User: The target is holo-[acyl-carrier-protein] synthase from the FCB group: MVPAVRCGVDMITVGRMALAADRSGQRFLRRIFTDAELACAGVPSLLAVRFAAKEAFFKALGTGLAGGVRWHDFSLPSCDDSSCEPLITGRSLELLNGRRVLASVSSTSEVAIAVVFLEGSGVNQ
The starting binder is a nanobody: DVQLQESGGGLVQAGGSLRLSCAASGSDTNLLLWGWWRQAPGKEREFVARIVFGESIILADSVKGRFTISIDSAENTLALQMNRLKPEDTAVYYCFAENDDDYWGQGTQVTVSS

Co-folded model of the target and the binder:
């Protein structure tokens, strides 16, 4: 067991993401997704994994969503669904306190899942 | 435009339960994200729980296993079931929703006596 590891997981149905994208205004989507993420998101499963990854990250962070934490603090900007190199910014980067973020995503036509680990003691960046 | 109205607050003994409700009304009640925040006297408002797209739920660590969040789509209400209440849960509880804009309720007081 590694005692300095925190984990978050989230899952969403792809159909729910597609319905939300169709019904919501562009302002709501831009509140959640960065421009880079939206540029890659012509496919609902790509939005769904990015949403699930943000939720998994916030669960792993464990500090709630108060105090300046924003949706855009976590981004998966690459248009490759096998790419899991997140960009962390803002208040969430401060709260990470030098821990490493490891993310993994997967989807079917129906379900998207993301797992995020925060690892390390925060001293060596 | 959305209006949020909380109900269900009150005084309860430690170990007891309360169920908060938040009714949404107005011209745009297709709320994709809504949840609960709370504020104890002299403290900053803190996150309690949220549900997004009707299925993605986050609970604050301090309430995990004790609180449950849910939506009644037919009544367009959000609920927070609070079990095994502690004095530390004493606060004003605010309903919160996010769509194109942020919406807040007026708050409902929950007081947990020891």
């Amino acid at each position: 067991m590694v005692p300095a590891v925190r984990c978050g997981v989230d899952m969403i149905t792809v159909g729910r993401m597609a319905l939300a994208a169709d019904r919501s205004g562009q302002r709501f989507l831009r509140r959640i997704f960065t421009d880079a993420e939206l540029a890659c998101a012509g496919v609902p499963s790509l939005l769904a994994v990015r949403f699930a990854a943000k939720e998994a990250f916030f669960k792993a962070l464990g500090t709630g969503l108060a105090g300046g934490v924003r949706w855009h603090d976590f981004s998966l900007p690459s248009c490759d669904d096998s790419s899991c190199e997140p960009l962390i910014t803002g208040r969430s980067l401060e709260l990470l306190n030098g821990r490493r973020v490891l993310a993994s995503v997967s989807s079917t036509s129906e379900v998207a899942i993301a797992v995020v680990f925060l690892e390390g003691s925060g001293v060596n960046q | 435009d959305v209006q949020l109205q909380e109900s269900g607050g009150g005084l309860v003994q430690a170990g007891g339960s309360l169920r908060l409700s938040c009714a949404a009304s107005g011209s745009d009640t297709n709320l994709l994200l809504w949840g609960w925040w709370r504020q104890a006297p002299g403290k900053e408002r803190e996150f309690v729980a949220r549900i997004v797209f009707g299925e993605s739920i986050i609970l604050a660590d301090s309430v995990k296993g004790r609180f449950t969040i849910s939506i009644d789509s037919a009544e367009n209400t959000l609920a927070l079931q609070m079990n095994r209440l502690k004095p530390e849960d004493t606060a004003v509880y605010y309903c919160f929703a996010e769509n194109d804009d942020d919406y807040w309720g007026q708050g409902t007081q929950v007081t947990v006596s020891s």
How does it sit?

Advisor: All structures and binding effects here are computed and would need checking by experiment. Numbering is sequential along each chain. In CDR2, F53 nestles among target I12, M17, A20, F28 and F51, while R50 and S56 bond with target E55. CDR1 adds hydrophobic contacts, and acidic CDR3 faces target R27 and R31.

User: Rate V52Y+E55T+I57D as a first trial.

Advisor: Very harmful, most likely, with no reliable pose. In CDR2, V52 originally touches target F51, binder E55 hydrogen-bonds to target T13, and I57 grazes target K59. Tyrosine may crowd the site, but no mutation is tested alone.

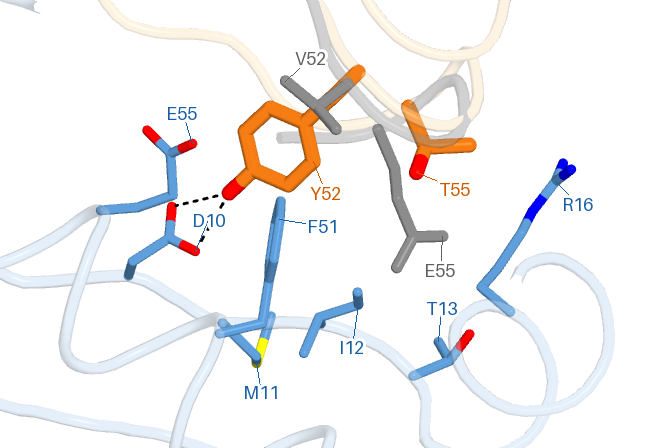
V52Y and E55T near target T13 and F51, with old side chains gray, new ones orange and target residues blue. Throughout, dashed lines are the polar contacts of just the one model drawn; a bond that most other predictions lack is treated as absent in the text.

User: Does L32I+F53D+N99Q sacrifice binding strength?

Advisor: Yes, predicted strength falls sharply. D53 pairs with target R16 but abandons the hydrophobic pocket, probably a poor exchange. Binder I32 in CDR1 loses target F28, and Q99 in CDR3 stays peripheral.

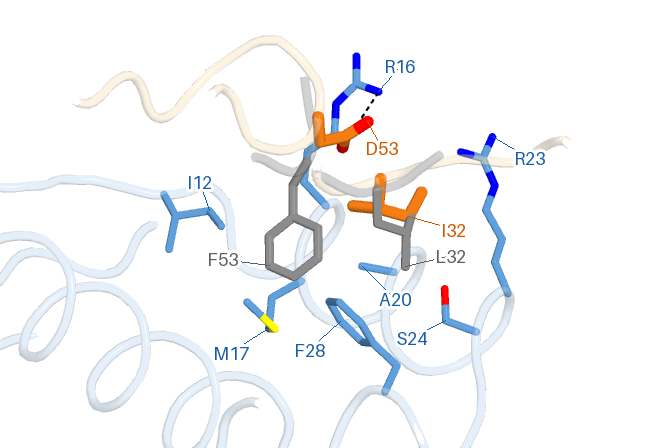
F53D and L32I near target R16, A20 and F28.

User: Is binding lost with I58L+D100E?

Advisor: No, it's predicted to be preserved, though the starting design stays the best so far. L58 in CDR2 keeps target K59 but releases target E55. E100 in CDR3 shifts toward target G25, retaining a backbone bond to target R27. Both mutations conserve the chemistry.

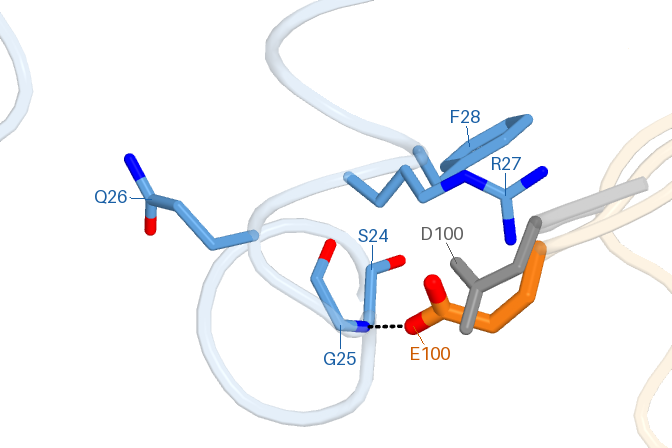
D100E near target G25 and R27.

User: Would F53R+E98T+D100I make the binder better?

Advisor: Probably not; it looks far worse, with no dependable placement. A charge replaces the pocket's phenyl ring, and CDR3 loses two acids facing target arginines. Either could contribute.

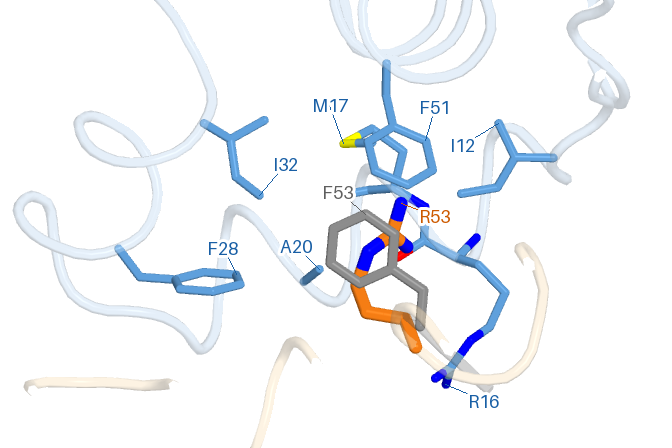
F53R, laid onto the earlier pose, near target M17, F28 and F51.

User: Does the R50M+F53E variant hold on as well as before?

Advisor: No, it's predicted to hold far less well, and its position is uncertain. Methionine cannot form R50's salt bridge to target E55, and glutamate presumably suits the greasy pocket poorly.

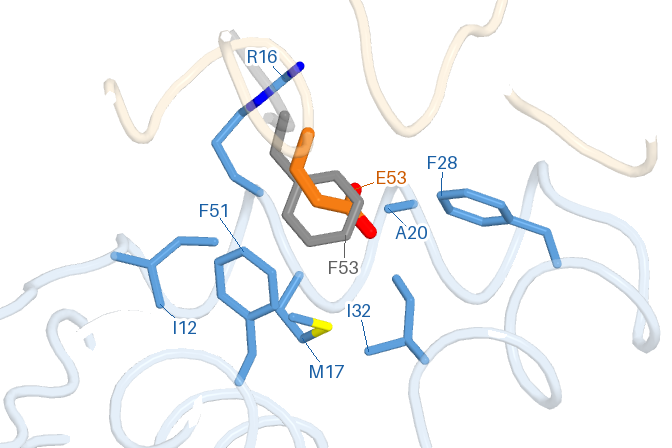
F53E, laid onto the earlier pose, near target I12, F28 and F51.

User: Would S56M+D101R be a gain or a loss?

Advisor: A large predicted loss. M56 trades hydrogen bonds with target D10 and E55 for contact with the pocket F53 occupies in the starting design. Reversing the charge at CDR3 position 101 removes a salt bridge to target R27.

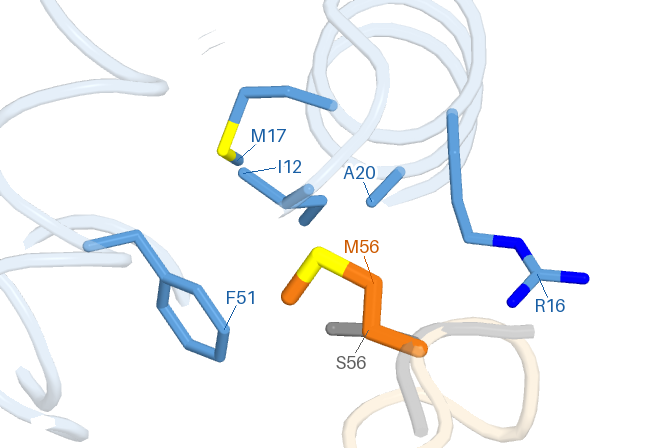
S56M near target I12, M17 and F51, with the old binder laid onto the new pose.

User: How would you rate I58H+E98Q?

Advisor: Beneficial, most likely, making this the best design so far. H58 keeps target K59, adds target F58 and hydrogen-bonds to target E55, which isoleucine's side chain cannot do. Q98 keeps target F28 but gives up a salt bridge to target R31. Histidine's polarity may help, though the credit is shared.

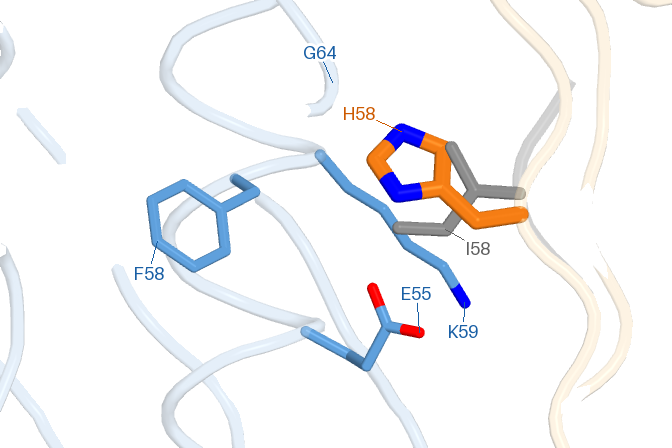
I58H near target E55, F58 and K59.

User: Does adding L32I+V52T+G54S cost any strength?

Advisor: No, predicted strength improves, and this becomes the best design so far. Binder residue 32 moves from target S24 and F28 to target F28, R31, I32 and W71. T52 keeps target F51, while S54 in CDR2 reaches target I12 and F51, which glycine does not. Binder S56 also gains a hydrogen bond to target K59. Fuller packing may explain the gain.

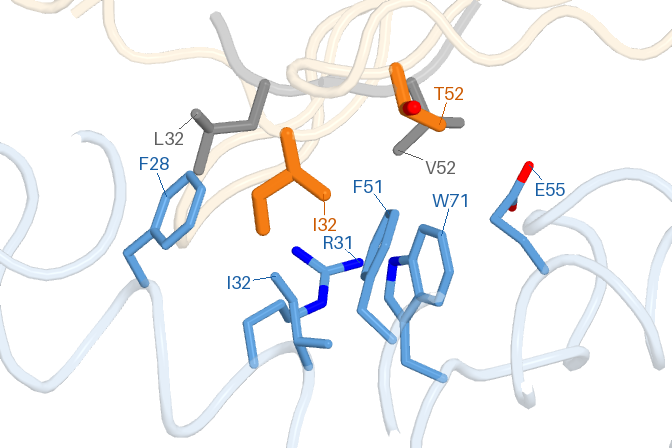
L32I and V52T near target F28, F51 and W71, with the old binder laid onto the new pose.

User: From there, is binding lost with R50N+S56R?

Advisor: Yes, predicted binding declines steeply. N50 forfeits the salt bridge to target E55. R56 forms one with target D10, but brings positive charge close to target K59, which may repel it.

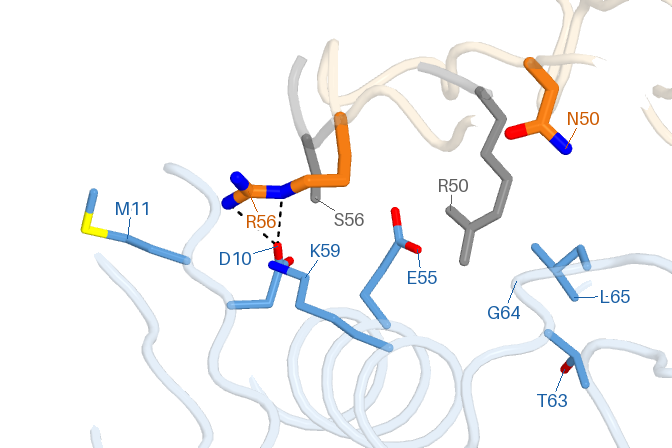
S56R and R50N near target D10, E55 and K59.

User: Would N30Y+D102W improve the binder?

Advisor: Probably not; it looks much worse. In CDR1, Y30 turns a glancing contact into packing against target A20 and F28. In CDR3, W102 loses the salt bridge to target R31 and finds no stable partner, perhaps outweighing that packing.

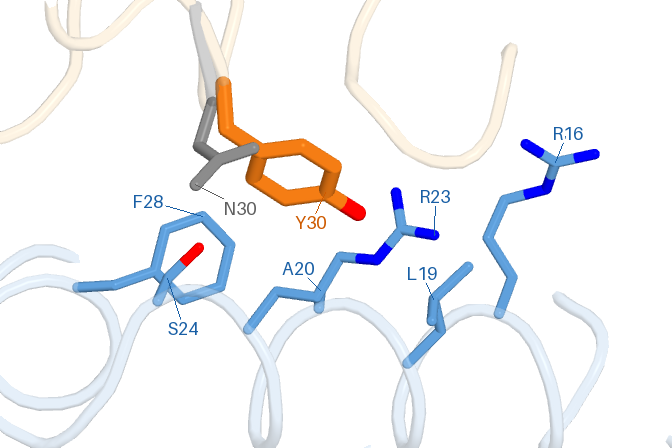
N30Y near target A20 and F28.

User: Does S56F+N99M hold on as well?

Advisor: No, it's expected to hold less well. F56 lies against target D10, E55 and K59 without serine's hydrogen bonds, a likely mismatch for charged neighbors. M99 retains the backbone bond to target R31.

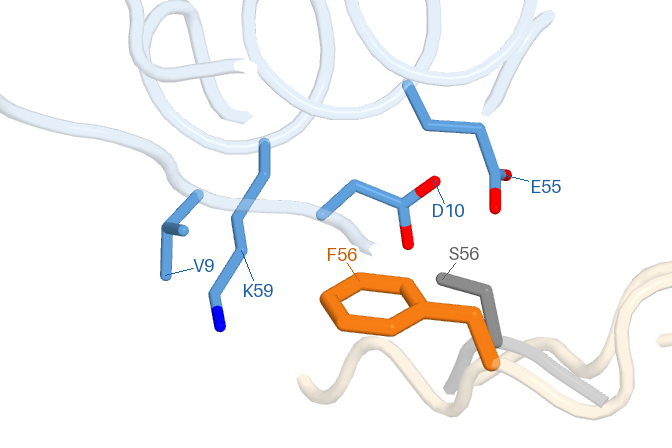
S56F near target D10, E55 and K59.

User: Is N30S+F53W+S56N a gain or a loss?

Advisor: A predicted loss. W53 keeps the pocket contacts except target R16, and S30 loses contacts that were already faint. N56 bonds only to target D10, suggesting that polarity alone cannot replace serine.

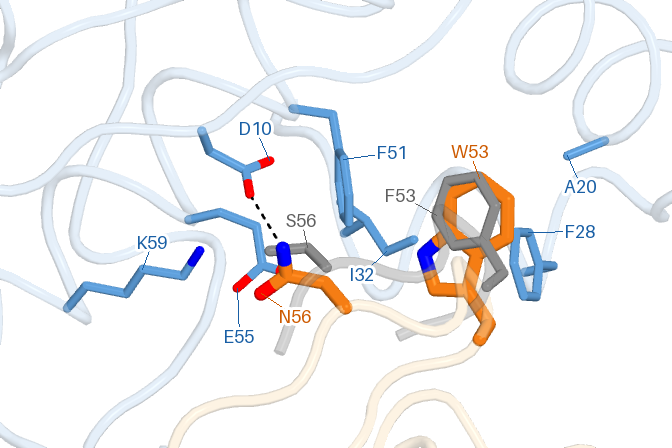
F53W and S56N near target D10, F28 and F51.

User: Rate L31M+S56V for binding.

Advisor: Harmful, most likely. CDR1 residue 31 only brushes target F28 either way. V56 lacks a hydroxyl and loses the bonds to target D10, E55 and K59, the likelier cause.

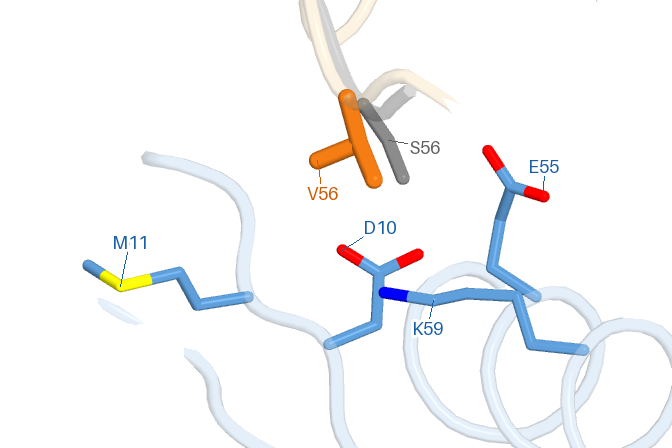
S56V near target D10, E55 and K59.

User: Does L33M+F53V+I57E sacrifice strength?

Advisor: Yes, in the prediction it does. M33 in CDR1 keeps target L65, and residue 57 still only skims target K59. V53 loses target I12, M17 and F51, so it probably underfills the pocket.

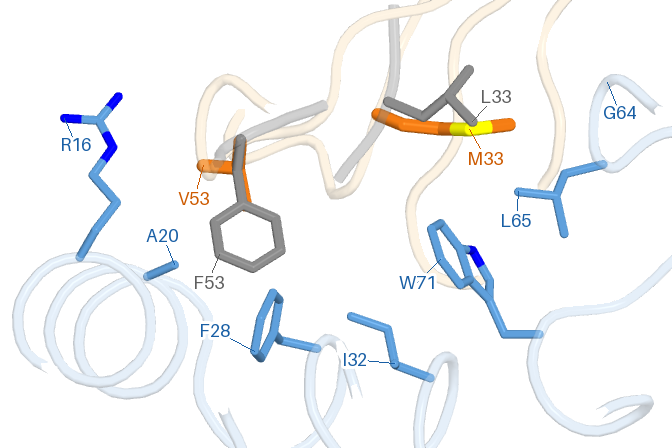
F53V and L33M near target A20, F28 and L65.

User: Does binding decline with N30R+F53V+D102Q?

Advisor: Yes, predicted binding drops heavily, and no trustworthy pose emerges. Besides shrinking residue 53, this removes the acid paired with target R31 and adds positive charge near target R23. Their separate effects are unknown.

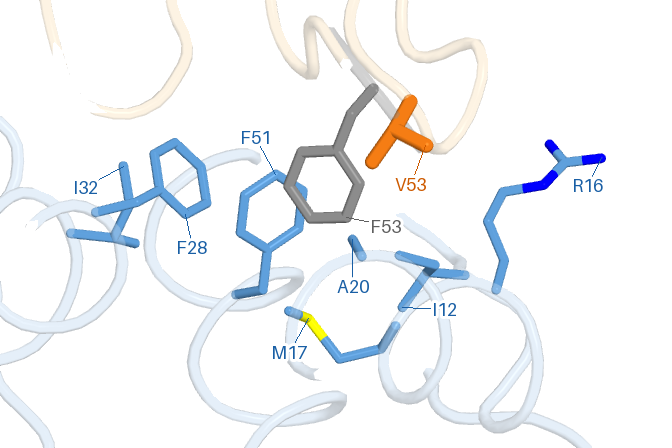
F53V near target I12, F28 and F51.

User: Would S56G+F96W make a better binder?

Advisor: Probably not; it looks far worse. G56 loses serine's hydrogen bonds and all steady contact, so smallness alone seems insufficient. W96 in CDR3, like the phenylalanine it replaces, hardly reaches target L65.

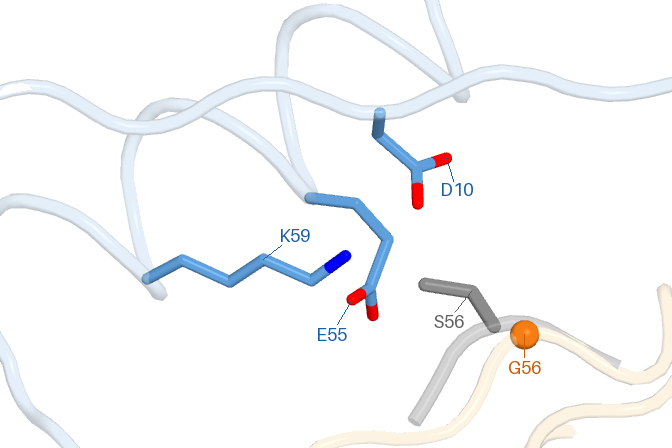
S56G near target D10, E55 and K59.

User: Does I32V+D100F hold on as well as before?

Advisor: Yes, about as well by prediction, and it is not carried forward. V32 keeps target F28, I32 and W71, dropping R31. F100 exchanges a salt bridge with target R27 for added contact with target F28 and a backbone bond to target R31, which may compensate.

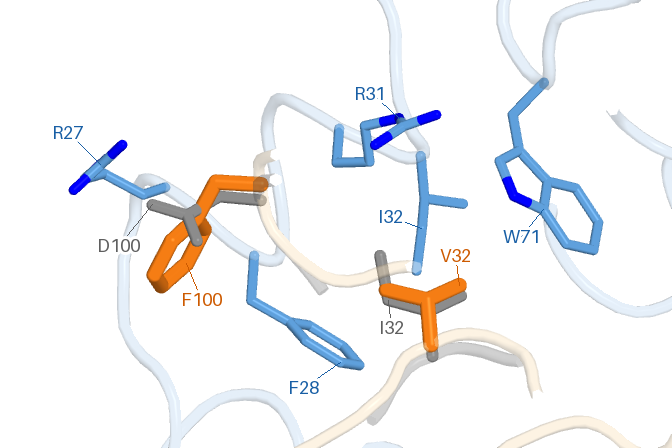
I32V and D100F near target R27, F28 and W71.

User: Which design is best overall, and what does this target want?

Advisor: The best carries L32I+V52T+G54S+I58H+E98Q, with a confidently modelled interface and far better predicted binding than the start: DVQLQESGGGLVQAGGSLRLSCAASGSDTNLILWGWWRQAPGKEREFVARITFSESIHLADSVKGRFTISIDSAENTLALQMNRLKPEDTAVYYCFAQNDDDYWGQGTQVTVSS

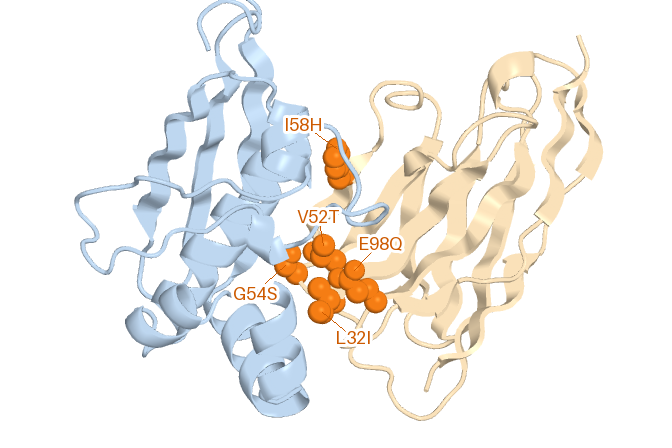
The final complex, with the target pale blue, the binder pale orange and side chains that differ from the start as orange spheres.

The predictions favor phenylalanine at binder position 53, filling the pocket of target I12, M17, A20, F28 and F51, flanked by small T52 and S54. They favor serine at 56, bonding to target D10, E55 and K59, and a branched hydrophobic residue at 32, against target F28 and W71. H58 and Q98 are favored as a pair, while position 100 appears tolerant.

They also favor keeping R50 opposite target E55 and D102 opposite target R31. Avoid charged or smaller residues at 53, losing the hydroxyl at 56, and added positive charge near the target's arginines. Every trial combines mutations, so these preferences for individual positions remain inferences.